The target was 4,5-DOPA dioxygenase extradiol from Bacteroidota, possibly a single domain of it.

Target sequence: MLIIGSGNLVHNLRMVAWNQLDTPGYAYDWAEEARTKMNDWILTGNHQPLVDYQKQGRAMQLAIPTPDHFLPLLYVLGLQNKQDQVELFNDQPLAGSLTMTSVMIRPS

Starting binder sequence: GRSTEEVEIIIAPPDLPLEAVIDGDLPEPFKEAIREHYGRPRARVRPRLVEDLGEVDPEHRIVRVRVRVTLED

Every structure and effect described here came from a computer prediction, not from measurement.

The first step changed the binder's second helix, with P to M at position 29 and E to A at position 36. P29 had rested against the target's F89 and N90, while E36 lay near the like-charged target residue E87. The pair was predicted to diminish binding, and the starting design remained the incumbent. The variant could not be placed reliably on the target. Any relief from charge repulsion was perhaps outweighed by losing the rigid proline.

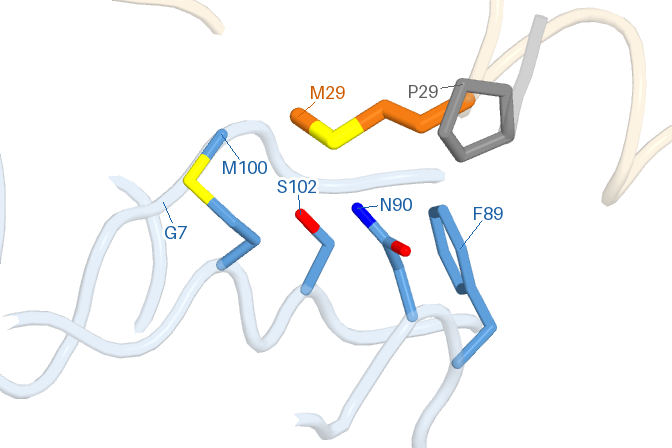
P to M at position 29 near target F89 and N90, with the old side chain gray, the new one orange and target residues blue. Here and below, any dashes link polar atoms that lie close in one sampled model; the discussion ignores those that don't recur across predictions.

Next came I to L at position 10 and A to V at position 33. I10, in the binder's first strand, made backbone hydrogen bonds to target I4 and S6 and pressed its side chain against target P72, Y75 and V76. A33, in the second helix, touched target F89 and M104. Predicted affinity was much lower, and no dependable binding arrangement emerged. Either replacement could have been responsible: leucine favors strands less than isoleucine does, and valine needs more room than alanine.

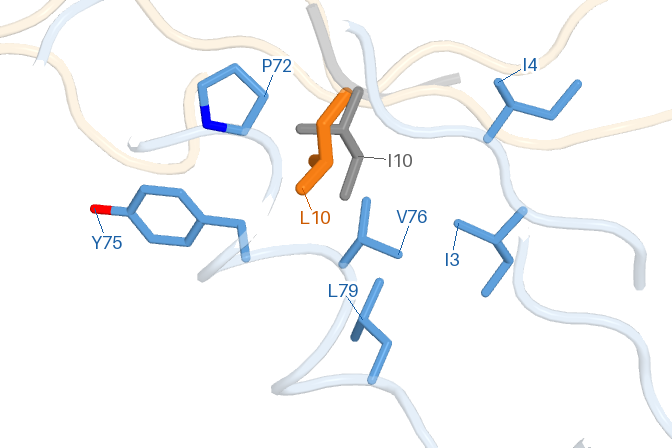
I to L at position 10, superimposed on the incumbent, near target P72, Y75 and V76.

The third step introduced E to F at position 8 and D to F at position 57. E8, in the first strand, touched target M1 and formed backbone hydrogen bonds with target L2 and I4. The loop residue D57 lay against target Y75 and hydrogen-bonded to it. The variant came out behind in the prediction, with its placement uncertain. A phenylalanine side chain could not reproduce the bond to Y75, which may have contributed.

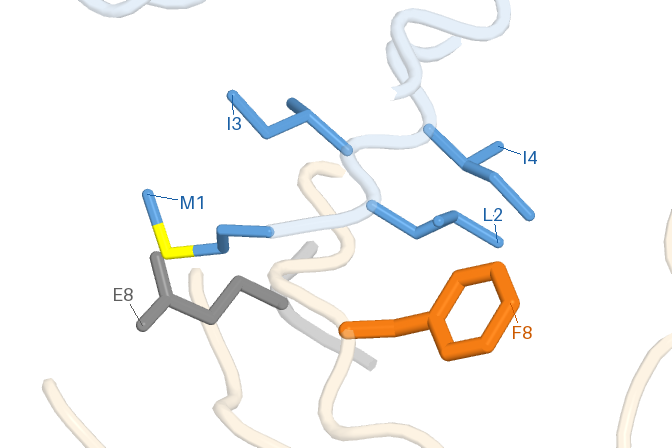
E to F at position 8 beside target M1, L2, I3 and I4.

Two binder loops were then altered, by P to L at position 27 and I to L at position 62. P27 had no consistent contact with the target, whereas I62 sat against L71, P72 and Y75 of a target helix. This combination was predicted to be harmful. The model offered no trustworthy complex, so a loosened loop at position 27 and a poorer fit at position 62 both remained possible causes.

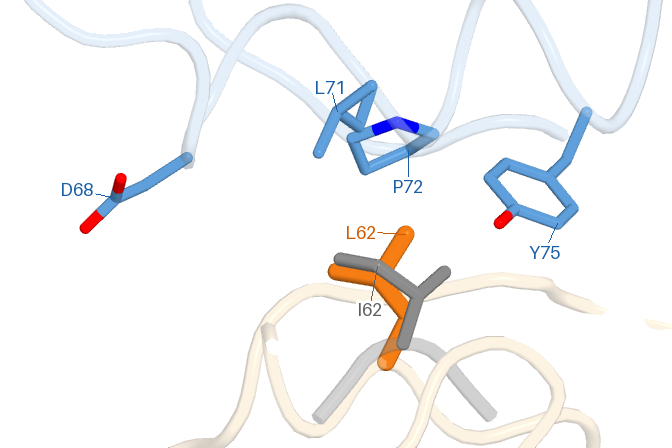
I to L at position 62 near target L71, P72 and Y75.

The fifth step made neighboring replacements in the first strand, E to D at position 8 and I to M at position 9. E8 touched target M1 and paired with the target backbone, while I9 only grazed target I4. Together they were predicted to boost binding, and the variant became the incumbent. D8 and M9 made the same contacts as their predecessors. Binder V7 gained contact with target I4, while binder P29 and R64 lost touch with target F89 and L79, respectively. The strand may have settled more favorably, although the contacts gave no clear explanation.

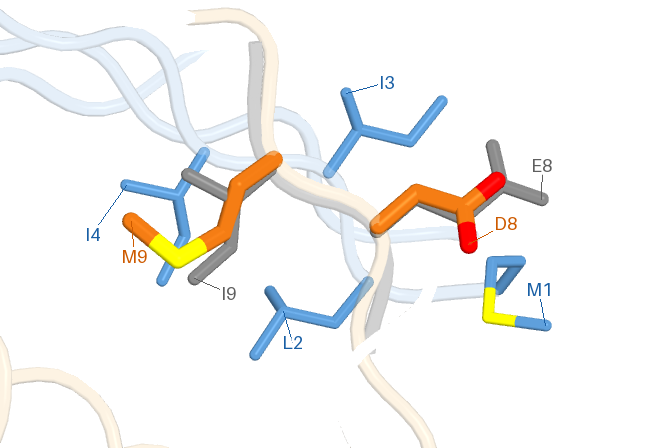
E to D at position 8 and I to M at position 9 beside target M1 through I4.

On this new background, M to I at position 9 was combined with I to L at position 10. M9 had brushed target I4, and I10 joined the target's strand to its helix through backbone bonds and side-chain packing. The result was expected to be a far weaker binder, and its position on the target was unresolved. Leucine at position 10 had now appeared in two large predicted losses, suggesting that isoleucine's shape mattered, though each time it had a companion replacement.

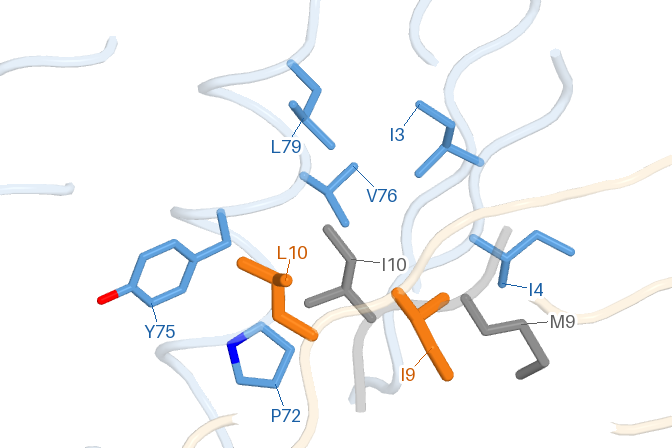
I to L at position 10 and M to I at position 9, superimposed on the incumbent, near target I4, P72 and Y75.

The seventh step was a single replacement, V to I at position 21, in the binder's first helix. V21 made no lasting contact with the target. Predicted affinity was higher, so I21 was carried forward. It did not steadily touch the target either, but binder M9 now packed against target I4, and binder A12 gained a backbone hydrogen bond to target S6. The extra carbon may have adjusted packing within the binder and so positioned the strand better.

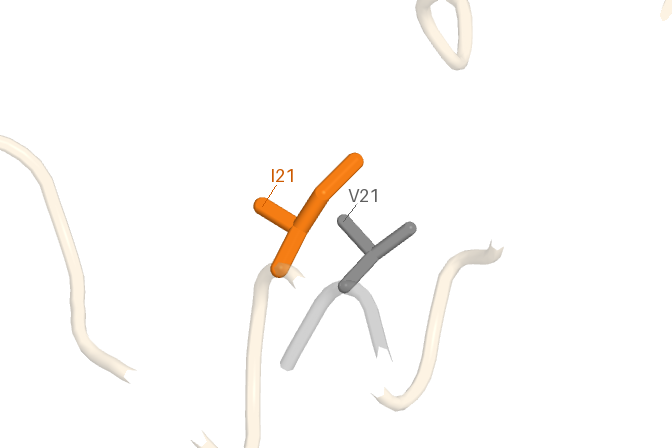
V to I at position 21, with no target residue near enough to be shown.

The following step paired D to E at position 8 with H to Y at position 60. D8 touched target M1 and bonded to the backbone of target L2 and I4, while the loop residue H60 met target P67 and L71. The variant fell far behind the incumbent in the prediction. With no reliable complex to inspect, neither the longer acid nor the larger ring could be singled out.

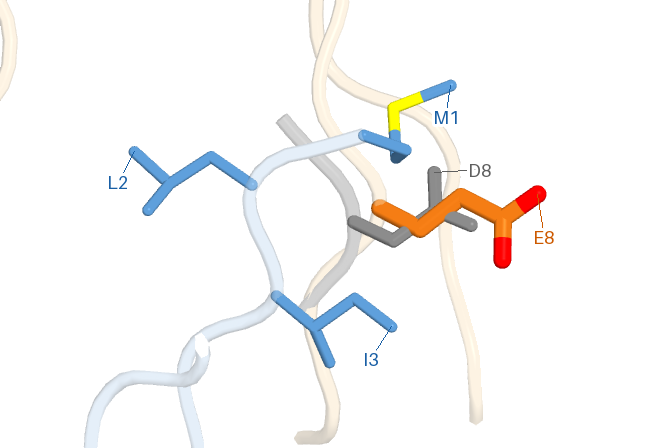
D to E at position 8, superimposed on the incumbent, beside target M1, L2 and I3.

The ninth step tested F to M at position 30 alone. From the second helix, F30 lay against target I4, S6 and F89. The replacement was predicted to diminish binding sharply, and the model no longer settled on a convincing placement. Methionine is also hydrophobic, so greasiness alone seemed insufficient. The site probably needed a broad, rigid ring to cover the target's strand residues.

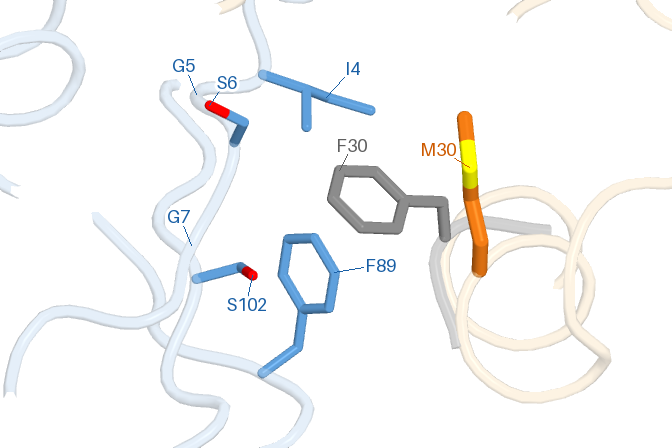
F to M at position 30, superimposed on the incumbent, near target I4, S6 and F89.

D to E at position 8 was then combined with I to L at position 62. D8 lay in the paired strand beside target M1, and I62 faced the target helix at P72. Predicted affinity dropped steeply, again without a dependable complex. Both replacements had appeared in earlier unfavorable pairs, so both remained suspects. Glutamate had been tolerated in the starting design, but the shorter aspartate seemed to suit this background better.

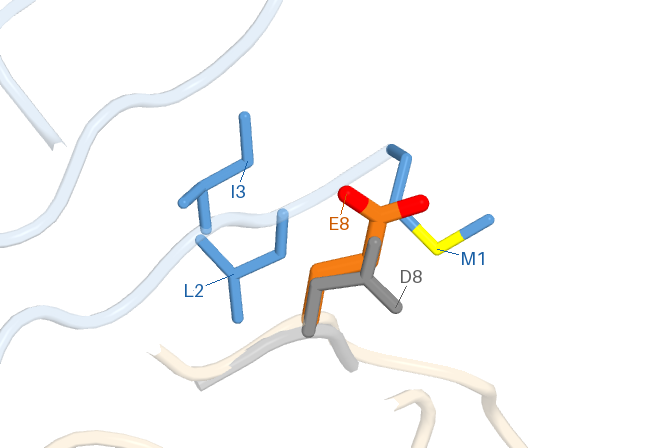
D to E at position 8 near target M1, L2 and I3.

The eleventh step brought P to E at position 14 and H to Y at position 60. P14, in the loop after the first strand, had no regular target contact, while H60 touched target P67 and L71. This variant came out ahead in the prediction and became the incumbent. E14 hydrogen-bonded to target H69, and Y60 added target D68 to the contacts histidine had made. Binder D15 also engaged, packing against target S6 and hydrogen-bonding to it and to the backbone of target G7. Removing the proline may have freed the loop to reach these partners, though the credit could not be divided. Tyrosine was evidently acceptable here, which cast more suspicion on E8 in the eighth step.

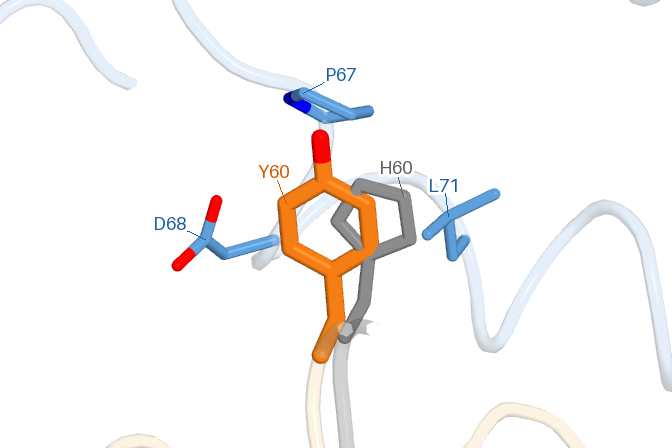
H to Y at position 60 near target P67, D68 and L71.

Next were I to K at position 10 and Y to D at position 38. I10 occupied the hydrophobic patch of target P72, Y75 and V76, and Y38, in the second helix, leaned on target L2. The pair was predicted to be very harmful, and the binder adopted a different orientation. K10 touched target I4 and kept its backbone bond there, but lost both the bond to S6 and the helical patch. D38 had no stable target contact. Charged side chains were probably poor partners for these nonpolar surfaces.

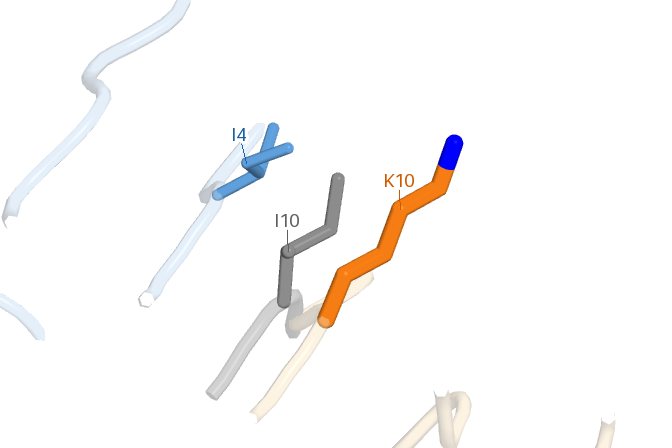
I to K at position 10 beside target I4, with the incumbent superimposed on the variant.

The thirteenth step made D to I at position 8 and I to F at position 62. D8 touched target M1 and paired with target L2 and I4, while I62 by now contacted only target P72. The variant was expected to be a weaker binder. I8 added contact with target I3, and F62 reached target L71 and Y75. However, binder A12 lost target P72, and binder D15 lost its packing and hydrogen bond with target S6. Added bulk may have gained local contacts at the expense of the loop.

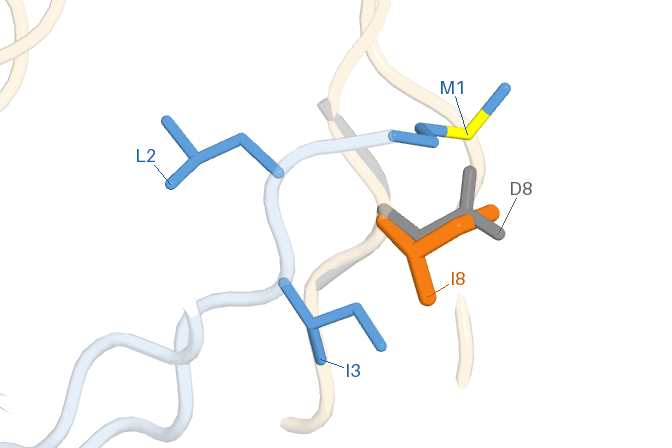
D to I at position 8 beside target M1, L2 and I3.

A lone replacement followed, I to F at position 11, where the first strand rested against target S6. Predicted affinity was far lower. F11 only skimmed target S6 and P72, and both binder A12 and D15 lost their hydrogen bonds to S6. The ring probably fitted poorly and displaced the adjoining loop.

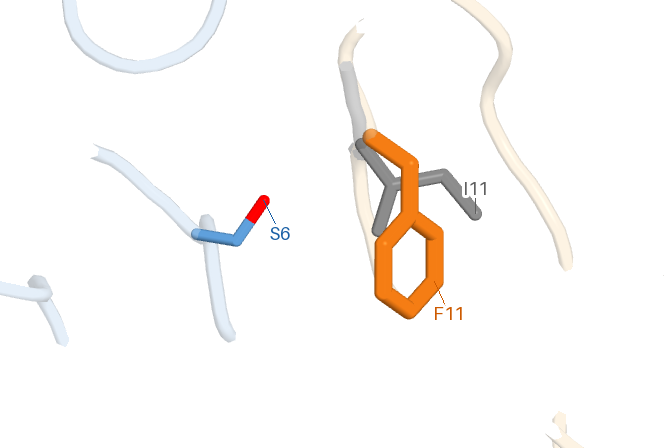
I to F at position 11 next to target S6.

The fifteenth step combined V to I at position 7 with D to N at position 8. V7 touched target L2 and I4, and D8 still lay against target M1 in the paired strand. The replacements were predicted to be helpful, and both entered the incumbent. I7 retained only L2, while N8 kept the backbone bonds and the M1 contact and added target I3. Binder H37 and R66 lost contact with target M104 and M1, respectively. A short, neutral polar side chain may have suited this largely nonpolar stretch, but I8 had also reached I3, so that contact alone did not explain the gain.

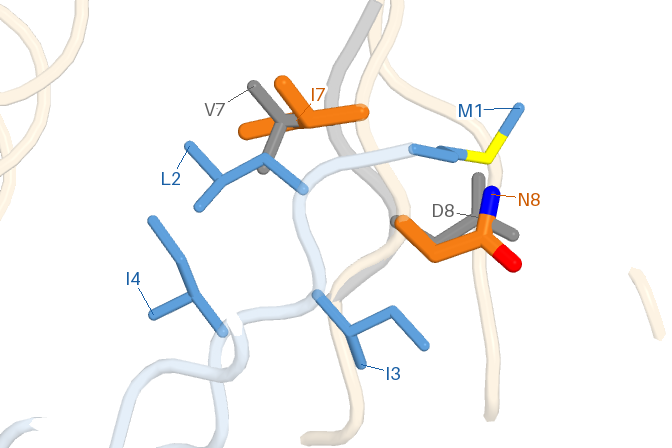
D to N at position 8 and V to I at position 7 beside target M1 through I4.

Then came A to H at position 12 and V to E at position 56, both in loops. A12 made a backbone hydrogen bond to target S6 and touched target P72, while V56 lay on target Y75. The pair was predicted to weaken binding greatly. E56 still touched Y75, but H12 exchanged alanine's contacts for target D68 and H69, and binder D15 again lost S6. Histidine was plausibly too large for the site, though burying charge against Y75 could also have contributed.

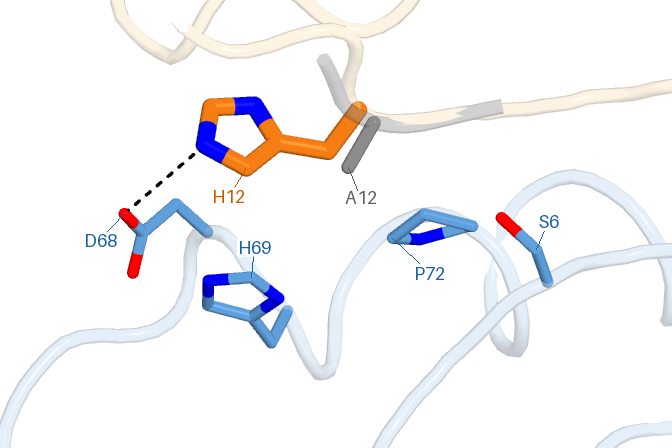
A to H at position 12 among target S6, D68, H69 and P72.

The seventeenth step made E to D at position 14 and D to V at position 15. In the incumbent, E14 hydrogen-bonded to target H69 while lying near the like-charged target D68, and D15 hydrogen-bonded to target S6, N8 and H69. This variant came out far behind in the prediction and could not be positioned with confidence. Valine's side chain could form none of those bonds, and the shorter acid at position 14 may have fallen short of H69.

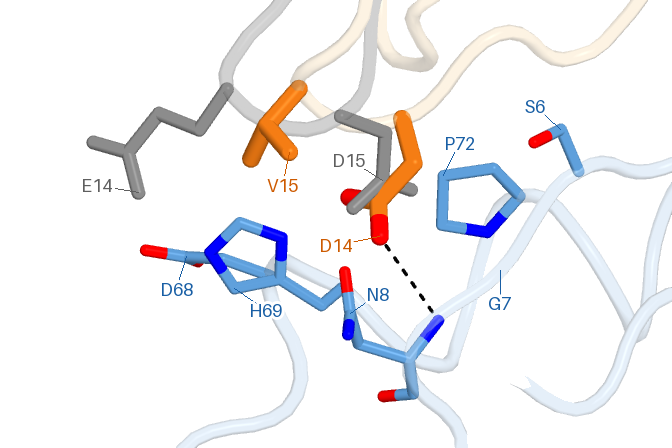
D to V at position 15 and E to D at position 14 near target S6, N8, D68 and H69.

The best design was therefore the one from the fifteenth step, which carried I7, N8, M9, E14, I21 and Y60. Its interface was modelled with confidence, and it was expected to be a much stronger binder than the starting design.

Final binder sequence: GRSTEEINMIIAPEDLPLEAIIDGDLPEPFKEAIREHYGRPRARVRPRLVEDLGEVDPEYRIVRVRVRVTLED

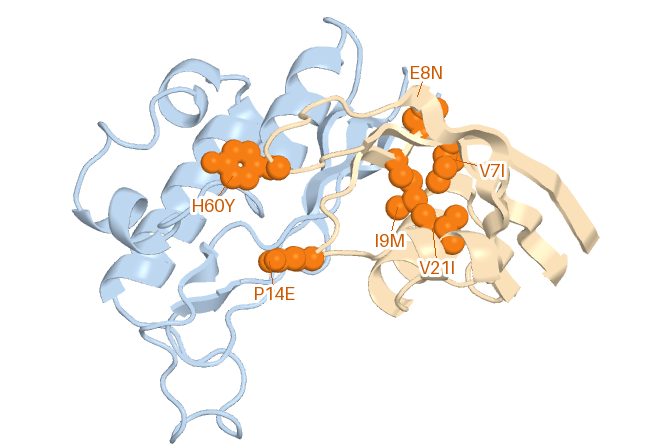
The final complex, with the target pale blue, the binder pale orange and the side chains that differ from the start as orange spheres.

For this target, the predictions favored a binder strand whose backbone at positions 8 and 10 paired with target L2, I4 and S6. The preferred side chains were a short polar one at position 8, isoleucine at position 10 against target P72, Y75 and V76, and isoleucine rather than phenylalanine at position 11. In the following loop, they favored a small residue at position 12 and hydrogen-bonding acids at positions 14 and 15, directed toward target H69 and S6.

On one flank, the favored design covered target I4 and F89 with the ring of binder F30, supported by the small A33, while binder Y38 met target L2. On the other, binder V56, D57, Y60 and I62 provided nonpolar packing and a hydrogen bond along the target surface from P67 to Y75. Only the replacements at positions 11, 21 and 30 were tested alone, so the other preferences were less certain. Overall, the predictions argued against charges on the nonpolar patches, against giving up the ring at position 30, and against bulk that pulled the binder's loop away from target S6, even when it added contacts elsewhere.